# Mutating a nanobody against Rhodobacterales arsenate reductase

The target was arsenate reductase from Rhodobacterales.

Target sequence: MKIFGLKNCDKCRAAKKALSAESIFDIKKNPIPTSILKEAYEKFGTALLNRNSTTWRALNLSERDQDQLSLMKKYPTLIKRPLIKTDDGRLFSGWNDRLKETIFS

Starting nanobody, numbered sequentially along the chain: QVQLVESGGALVQPGGSLRLSCAASGFTVRTYLMRWYRQAPGKEREWVAGMLPRGDATSYEDSVKGRFTISRDDARNTVYLQMNSLKPEDTAVYYCNVKLTPEYWGQGTQVTVSS

The two are predicted to dock like this:
């Protein structure tokens, strides 16, 4: 079980508690593995990108035209949190009660 | 060879209790997502409870929450479903499931709740 996010993120902490995860992978301290980010982008597409973040609003037009996978590698705070990978290899973006039920079923 | 064998199904009165067992062989229950499903006559098989590997994280379908408890005995390689405050609506064949490649099912055990 891997939870990618930030320790000060409420949804990340809720996911950690509900999933009994040992830790949250801090995406500001360590780069998310490229293979995991690529797999997540293939599954979620543009929904993985947090355009409501202050990081996104600070980008100029040239920066915003860059490849979205490259942008998320350069600016990890653009990645929607939490990103969850289960031991059976399933990926999930965000956290709510319906997602919790899906992870356990 | 992967095998799941459910047991403990019975006829009980409403308000009664049962404990179902799922004895596993060919894999270690601690390391996989273990689930209970049920199927009432003429209905689709529905998820009842799940237990994540390695930890104690569990989740339940809303209608059984607070009444049913999934647990695991790693030494016996067995998963349990403790069913309390049973209702006629709980009448079904109960199946144990492991999410492997491919996923595996037991043969089921019949639970009947009737006055």
């Amino acid at each position: 079980m891997k939870i990618f996010g930030l320790k000060n993120c409420d949804k990340c902490r809720a996911a950690k508690k509900a999933l009994s995860a040992e830790s949250i992978f801090d995406i500001k301290k360590n780069p998310i593995p490229t293979s995991i980010l690529k797999e997540a982008y293939e599954k979620f597409g543009t929904a993985l990108l947090n355009r409501n973040s202050t990081t996104w609003r600070a980008l100029n037009l040239s920066e915003r035209d860059q490849d979205q996978l490259s942008l998320m590698k350069k600016y990890p705070t653009l990645i929607k949190r939490p990103l969850i990978k289960t031991d059976d290899g399933r990926l999930f973006s965000g956290w709510n009660d319906r997602l919790k039920e899906t992870i356990f079923s | 060879q992967v095998q799941l064998v459910e047991s403990g199904g019975a006829l009980v009165q409403p308000g009664g209790s049962l404990r179902l067992s799922c004895a596993a062989s060919g894999f270690t229950v601690r390391t996989y997502l273990m689930r209970w499903y049920r199927q009432a006559p003429g209905k689709e098989r529905e998820w009842v409870a799940g237990m994540l590997p390695r930890g104690d994280a569990t989740s339940y379908e809303d209608s059984v929450k607070g009444r049913f408890t999934i647990s695991r005995d790693d030494a016996r390689n067995t998963v349990y479903l403790q069913m309390n405050s049973l209702k006629p609506e709980d009448t079904a064949v109960y199946y144990c499931n492991v999410k492997l490649t491919p996923e595996y099912w037991g043969q089921g055990t019949q639970v009947t709740v009737s006055s």

All structures and binding effects here are computed predictions, and experiments might show something different.

## T58D/K99W

In the starting binder, Thr58 in CDR2 grazed target Phe104, and Lys99 in CDR3 rested against target Asp88. The double mutant was predicted to bind more weakly and was set aside. It had no reliable pose. Losing a positive charge near Asp88 may have hurt, but the new acid at position 58 could also have been responsible.

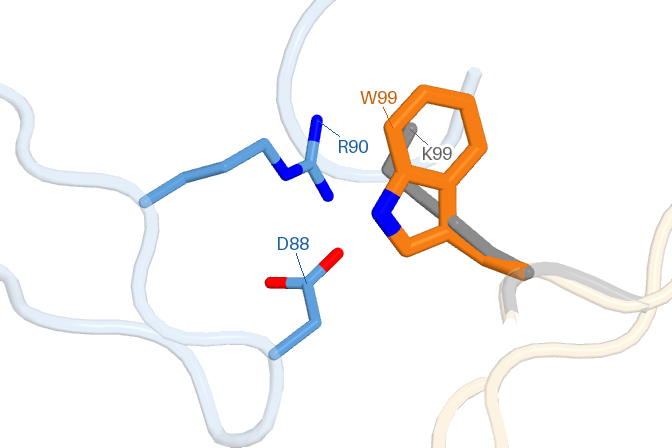
K99W laid onto the earlier pose near target Asp88 and Arg90, with the old side chain gray, the new one orange and target residues blue. Throughout, dashed lines are the polar contacts of just the one model drawn; only those that persist from model to model count as bonds in the text.

## S59D

Binder Ser59 in CDR2 lay against target Phe104. Predicted affinity was higher with aspartate, and this mutant became the best design so far. Asp59 touched the same phenylalanine, so the contacts did not explain the gain, though attraction to nearby target Lys100 was a possibility.

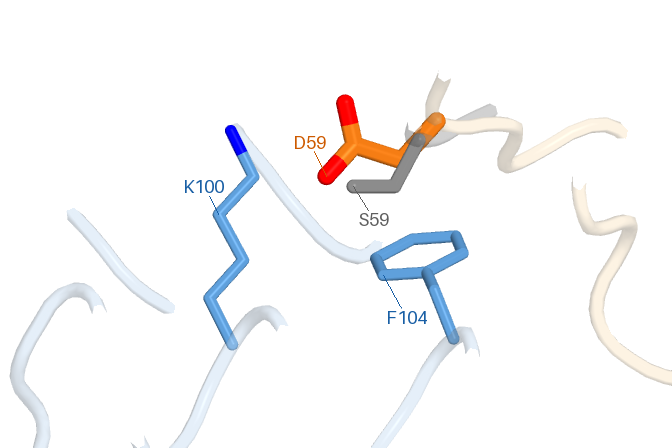
S59D with target Lys100 and Phe104.

## R35Y/P53I

Binder Arg35 in CDR1 pressed against target Ser105 and hydrogen-bonded to its backbone, while Pro53 in CDR2 touched target Asp87. The calculation strongly disfavored the pair, and Arg35 and Pro53 stayed. No dependable complex emerged. Either the loss of arginine's hydrogen bond or a reshaped CDR2 loop could have been the cause.

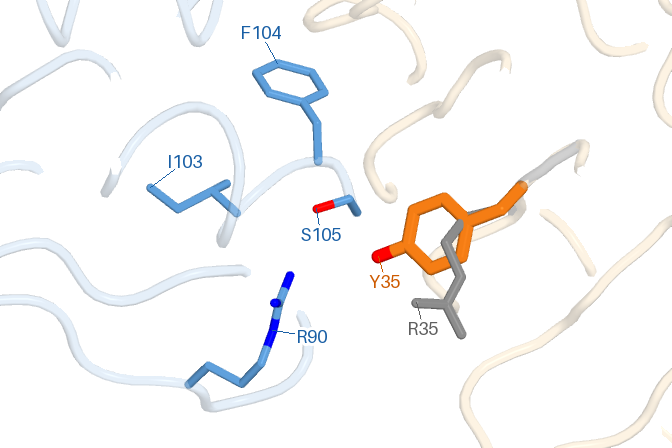
R35Y laid onto the earlier pose among target Arg90, Ile103, Phe104 and Ser105.

## R35Y

This mutant changed only binder Arg35, the hydrogen-bond partner of target Ser105. It was predicted to bind far more weakly and was dropped. Tyrosine alone was thus enough to leave the pose uncertain. Ser105 ends the modelled target chain, and a rigid, neutral ring probably suited that terminus less well than a long, positive hydrogen-bond donor.

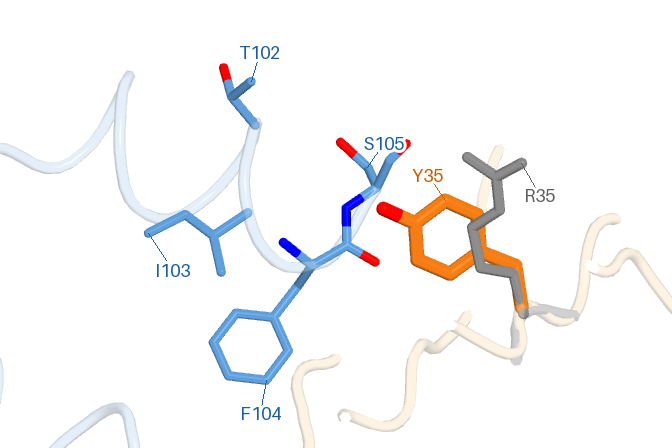
R35Y laid onto the earlier pose beside target Thr102, Ile103, Phe104 and Ser105.

## L52Y/T58Q

Both mutations fell in CDR2, where binder Leu52 sat against target Ile103 and Phe104, and Thr58 brushed Phe104. Predicted affinity was much lower, so neither was kept. The mutant could not be placed with confidence. Tyrosine may have been too bulky for leucine's hydrophobic niche, although glutamine's share was unknown.

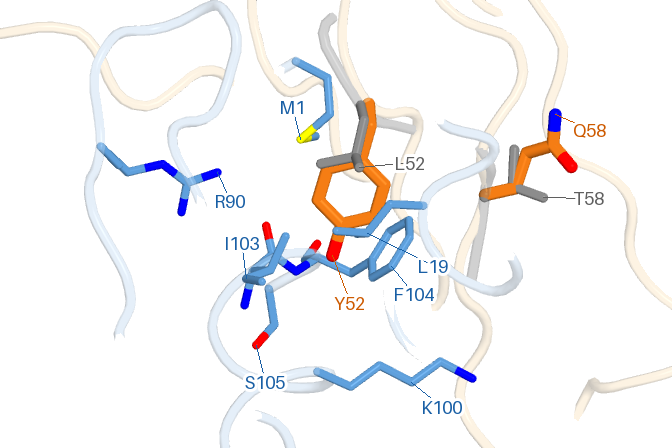
L52Y/T58Q laid onto the earlier pose, with target residues including Leu19, Ile103 and Phe104.

## R35M

Methionine replaced binder Arg35 at its contact with target Ser105. The mutation was computed to be highly unfavorable and was discarded. No convincing pose was found. Methionine is long and flexible but lacks arginine's charge and hydrogen-bond donors, which suggested that filling the space was not enough.

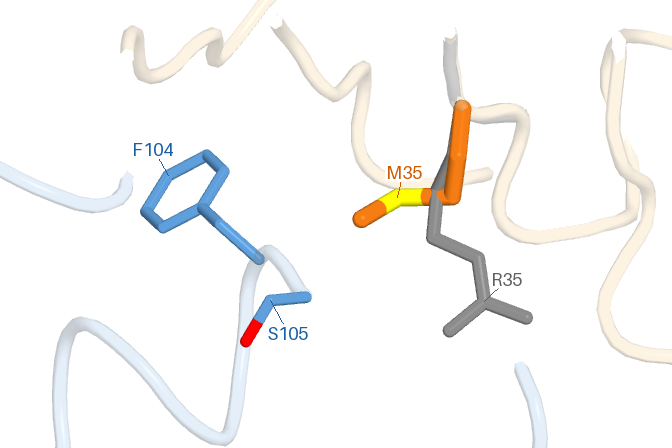
R35M laid onto the earlier pose near target Phe104 and Ser105.

## A57G/T58Y

Binder Ala57 in CDR2 nestled against target Leu19 and Phe104, and its neighbor Thr58 only skimmed Phe104. This mutant was predicted to bind much more weakly, leaving S59D as the best design so far. Its pose was unreliable. Glycine removed a methyl group from a hydrophobic contact and may have loosened the loop, while tyrosine added bulk next door.

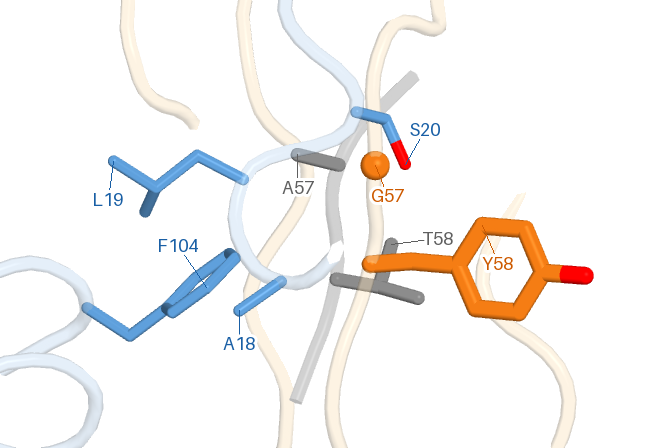
A57G/T58Y with target Ala18, Leu19, Ser20 and Phe104.

## D56G/D59N

In the binder's CDR2, Asp56 had no lasting target contact, and Asp59 lay against target Phe104. The calculation favored this mutant, and both mutations were carried forward. Gly56 also stayed clear of the target, and Asn59 kept the Phe104 contact. Shedding negative charge near target Glu101, or giving the loop more freedom, might have helped, but the contacts did not settle it.

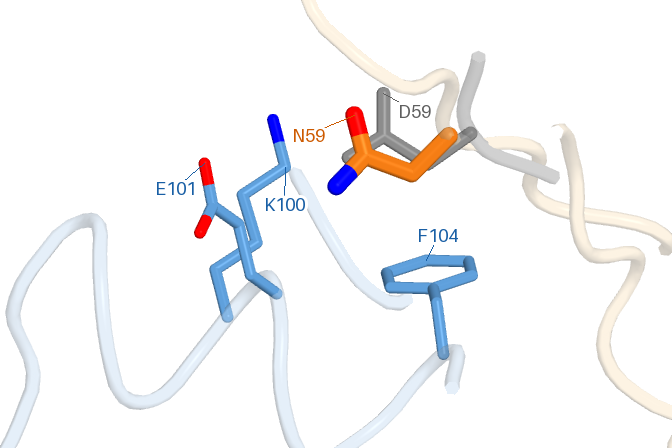
D59N with target Lys100, Glu101 and Phe104.

## T31A/N59D

Binder Thr31 in CDR1 made no persistent contact, whereas Asn59 touched target Phe104. Predicted affinity was lower, and the mutant was not kept. Ala31 remained off the interface and Asp59 still met Phe104. The result was consistent with a preference for the neutral amide at position 59, though an indirect effect of T31A could not be excluded.

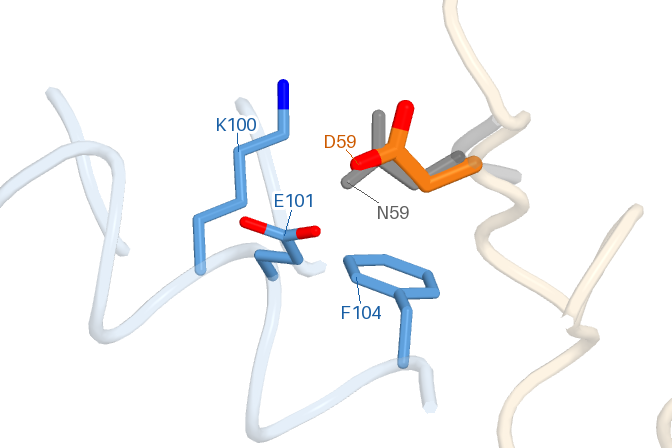
N59D with target Lys100, Glu101 and Phe104.

## R35G/A57D

Binder Arg35 hydrogen-bonded to target Ser105, and Ala57 touched target Leu19 and Phe104. Together the mutations were computed to be very unfavorable, and both were rejected. There was no trustworthy pose to inspect. Glycine removed the hydrogen-bonding side chain and aspartate brought a charge to a hydrophobic patch, so either could have sufficed.

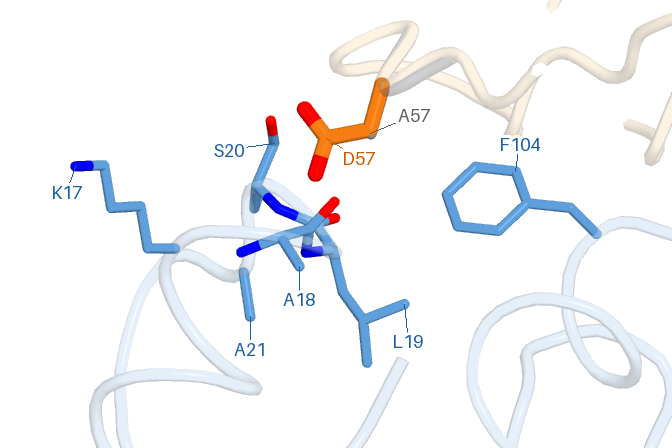
A57D laid onto the earlier pose, with target residues including Ala18, Leu19, Ser20 and Phe104.

## N59W/K99Y

Binder Asn59 rested on target Phe104, and Lys99 now lay against target Arg90. With aromatic residues at both sites, predicted affinity was far lower, and the best design so far was unchanged. The binding mode was unresolved. The rings may have crowded the interface, but their separate effects were unknown.

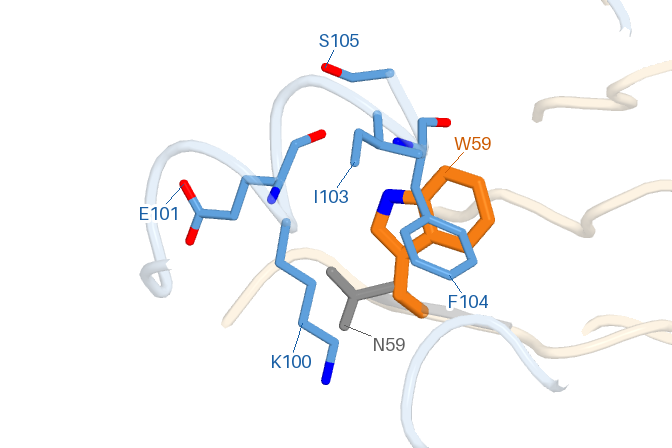
N59W laid onto the earlier pose, with target residues including Lys100, Glu101 and Phe104.

## L33T/N59S

Binder Leu33 in CDR1 and Asn59 in CDR2 both leaned on target Phe104. The mutant was disfavored by the calculation and was left behind. Ser59 kept its contact, but Thr33 only grazed target Asp88, Arg90, Ile103 and Phe104. Binder Lys99 gained a hydrogen bond to the target Ser105 backbone, while binder Arg35 came close to the like-charged target Arg90. Looser packing and repulsion may have outweighed the new bond, and the return to serine may also have cost something.

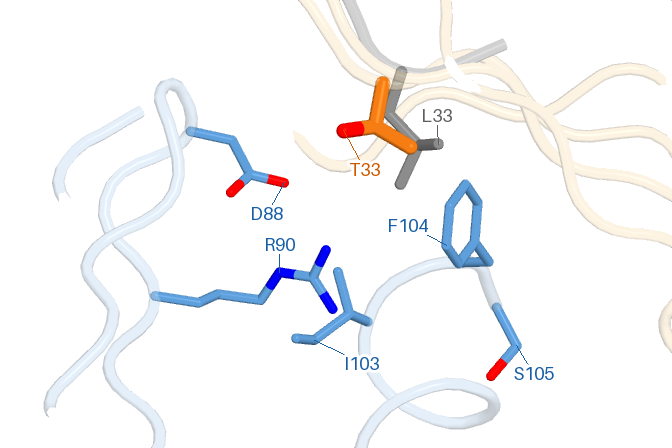
L33T with target Asp88, Arg90, Ile103, Phe104 and Ser105.

## R54K/A57M

Binder Arg54 in CDR2 formed a salt bridge with target Asp87, and Ala57 sat against target Leu19 and Phe104. This pair was predicted to bind far more weakly and was not retained. No firm pose was obtained. Since lysine preserved the charge, crowding by methionine seemed the likelier cause, though it was not tested alone.

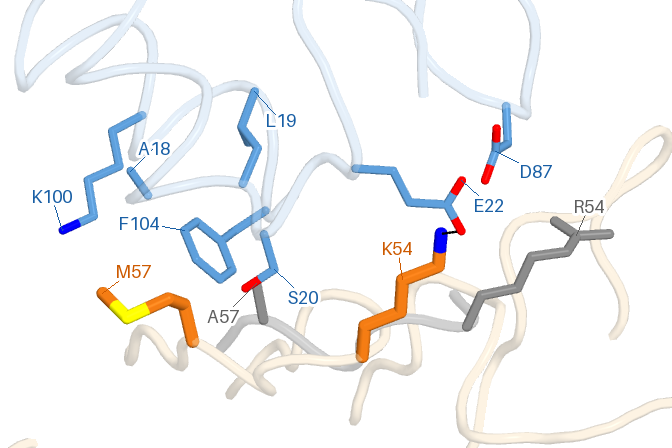
R54K/A57M, with target residues including Leu19, Asp87 and Phe104.

## R35H/A57F

These mutations replaced binder Arg35, at target Ser105, and binder Ala57, at target Leu19 and Phe104. The combination was computed to be unfavorable and was dropped. The nanobody took a different pose, with His35 hydrogen-bonded to target Tyr75 and Phe57 against target Tyr75 and Pro76. The move suggested that the original site accommodated one or both rings poorly.

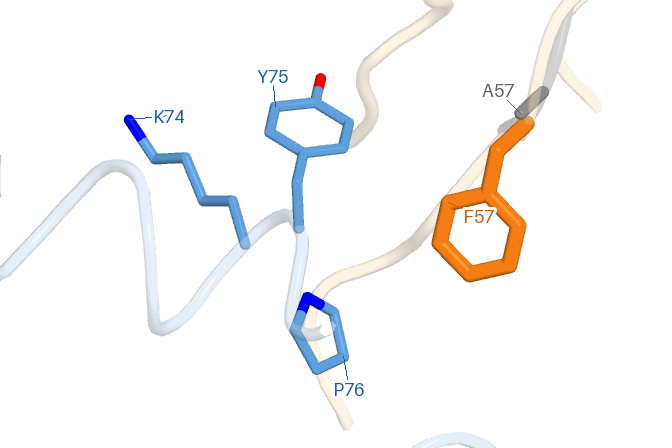
A57F near target Lys74, Tyr75 and Pro76, with the old binder laid onto the new pose.

## T58H/K99E

Binder Thr58 lightly touched target Phe104, and Lys99 contacted target Arg90. Predicted affinity was much lower, so both original residues stayed. The pose was again uncertain. Glutamate might have paired with Arg90, but it could also have been repelled by target Asp88, and histidine's contribution was not separable.

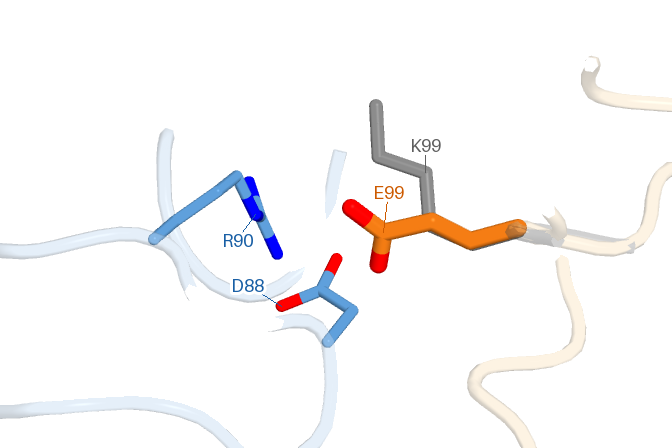
K99E laid onto the earlier pose near target Asp88 and Arg90.

## L52M/N59D

Binder Leu52 fitted against target Leu19, Ile103 and Phe104, and Asn59 also touched Phe104. The mutant was predicted to bind more weakly and was set aside. Met52 kept leucine's partners, and Asp59 reached target Lys100 as well as Phe104. However, binder Leu33 and Ala57 both lost contact with Phe104, so poorer enclosure of that ring was a plausible reason.

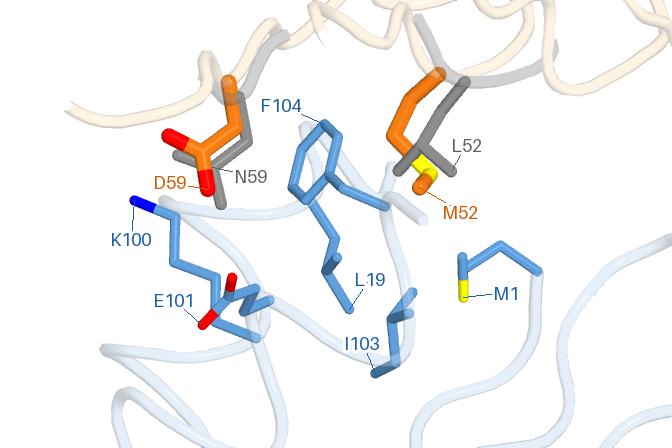
L52M/N59D, with target residues including Leu19, Lys100, Ile103 and Phe104.

## G55T/T58V

In CDR2, binder Gly55 just reached target Ser20, and Thr58 brushed target Phe104. The pair was computed to be favorable and joined D56G and Asn59 in the best design so far. Thr55 settled against Ser20 and hydrogen-bonded to the backbone of target Leu19, while Val58 still only brushed Phe104. The new contacts pointed to Thr55, although valine may have helped by supporting the binder's strand.

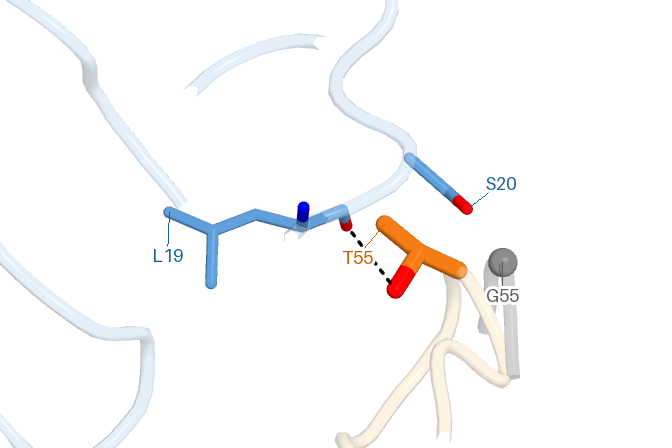
G55T with target Leu19 and Ser20.

## P53A/R54V

Binder Pro53 touched target Asp87, and Arg54 made a salt bridge to the same residue. This mutant was predicted to bind more tightly, and both mutations were kept. Ala53 now met target Asp88, Val54 lay against Asp87, and binder Thr55 gained contact with target Met1. The salt bridge was therefore dispensable in this combination, perhaps because the reshaped loop fitted more closely.

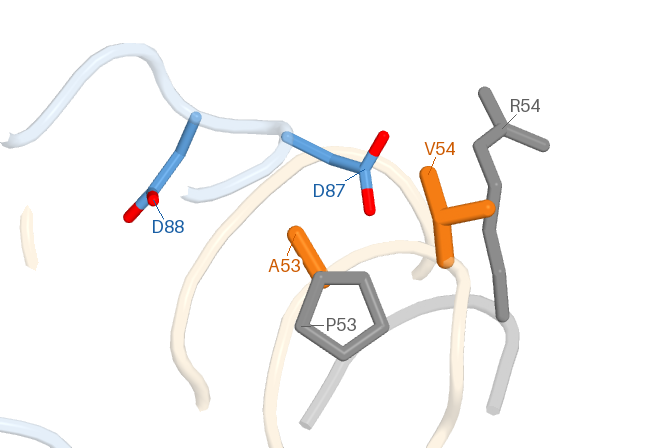
P53A/R54V with target Asp87 and Asp88.

## The final design

The best design overall carried P53A/R54V/G55T/D56G/T58V/S59N, all in CDR2. Its predicted affinity was much higher than that of the starting nanobody, and its interface was modelled with confidence.

Final sequence: QVQLVESGGALVQPGGSLRLSCAASGFTVRTYLMRWYRQAPGKEREWVAGMLAVTGAVNYEDSVKGRFTISRDDARNTVYLQMNSLKPEDTAVYYCNVKLTPEYWGQGTQVTVSS

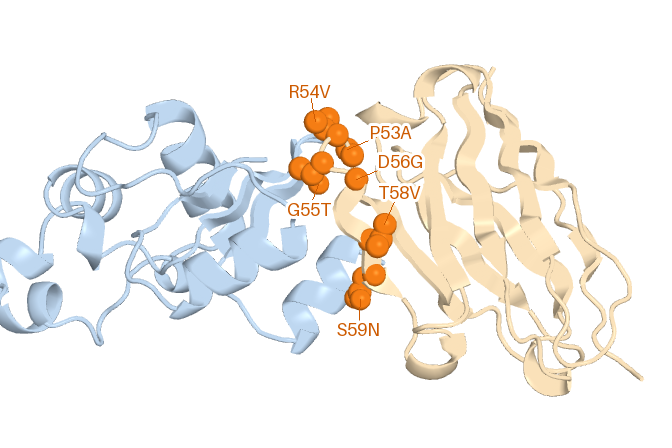
The final complex, with the target pale blue, the binder pale orange and side chains that differ from the start as orange spheres.

## What this target wants from a binder

The predictions favored a binder that enclosed target Phe104 and held the chain end at Ser105. Binder Leu33, Trp47, Leu52, Ala57 and Asn59 surrounded the phenylalanine, and framework Trp47 also hydrogen-bonded to its backbone. Arg35 had the clearest support, since both tyrosine and methionine alone were strongly disfavored in place of this charged hydrogen-bond donor.

Paired mutations gave less direct evidence for leucines at binder positions 33 and 52, a small alanine at 57 against target Leu19, and asparagine at 59. The calculation also favored a CDR2 with compact residues at 53 and 54 beside target Asp87 and Asp88, threonine at 55 to bond with the Leu19 backbone, glycine at 56 and valine at 58.

The changes to avoid, by these predictions, were replacing binder Arg35, adding bulk or charge at 57, introducing large rings at 52, 58 or 59, and exchanging Lys99 for an aromatic or acidic residue. Apart from those at position 35, these were tested only in pairs, so no individual mutation among them was shown to be at fault.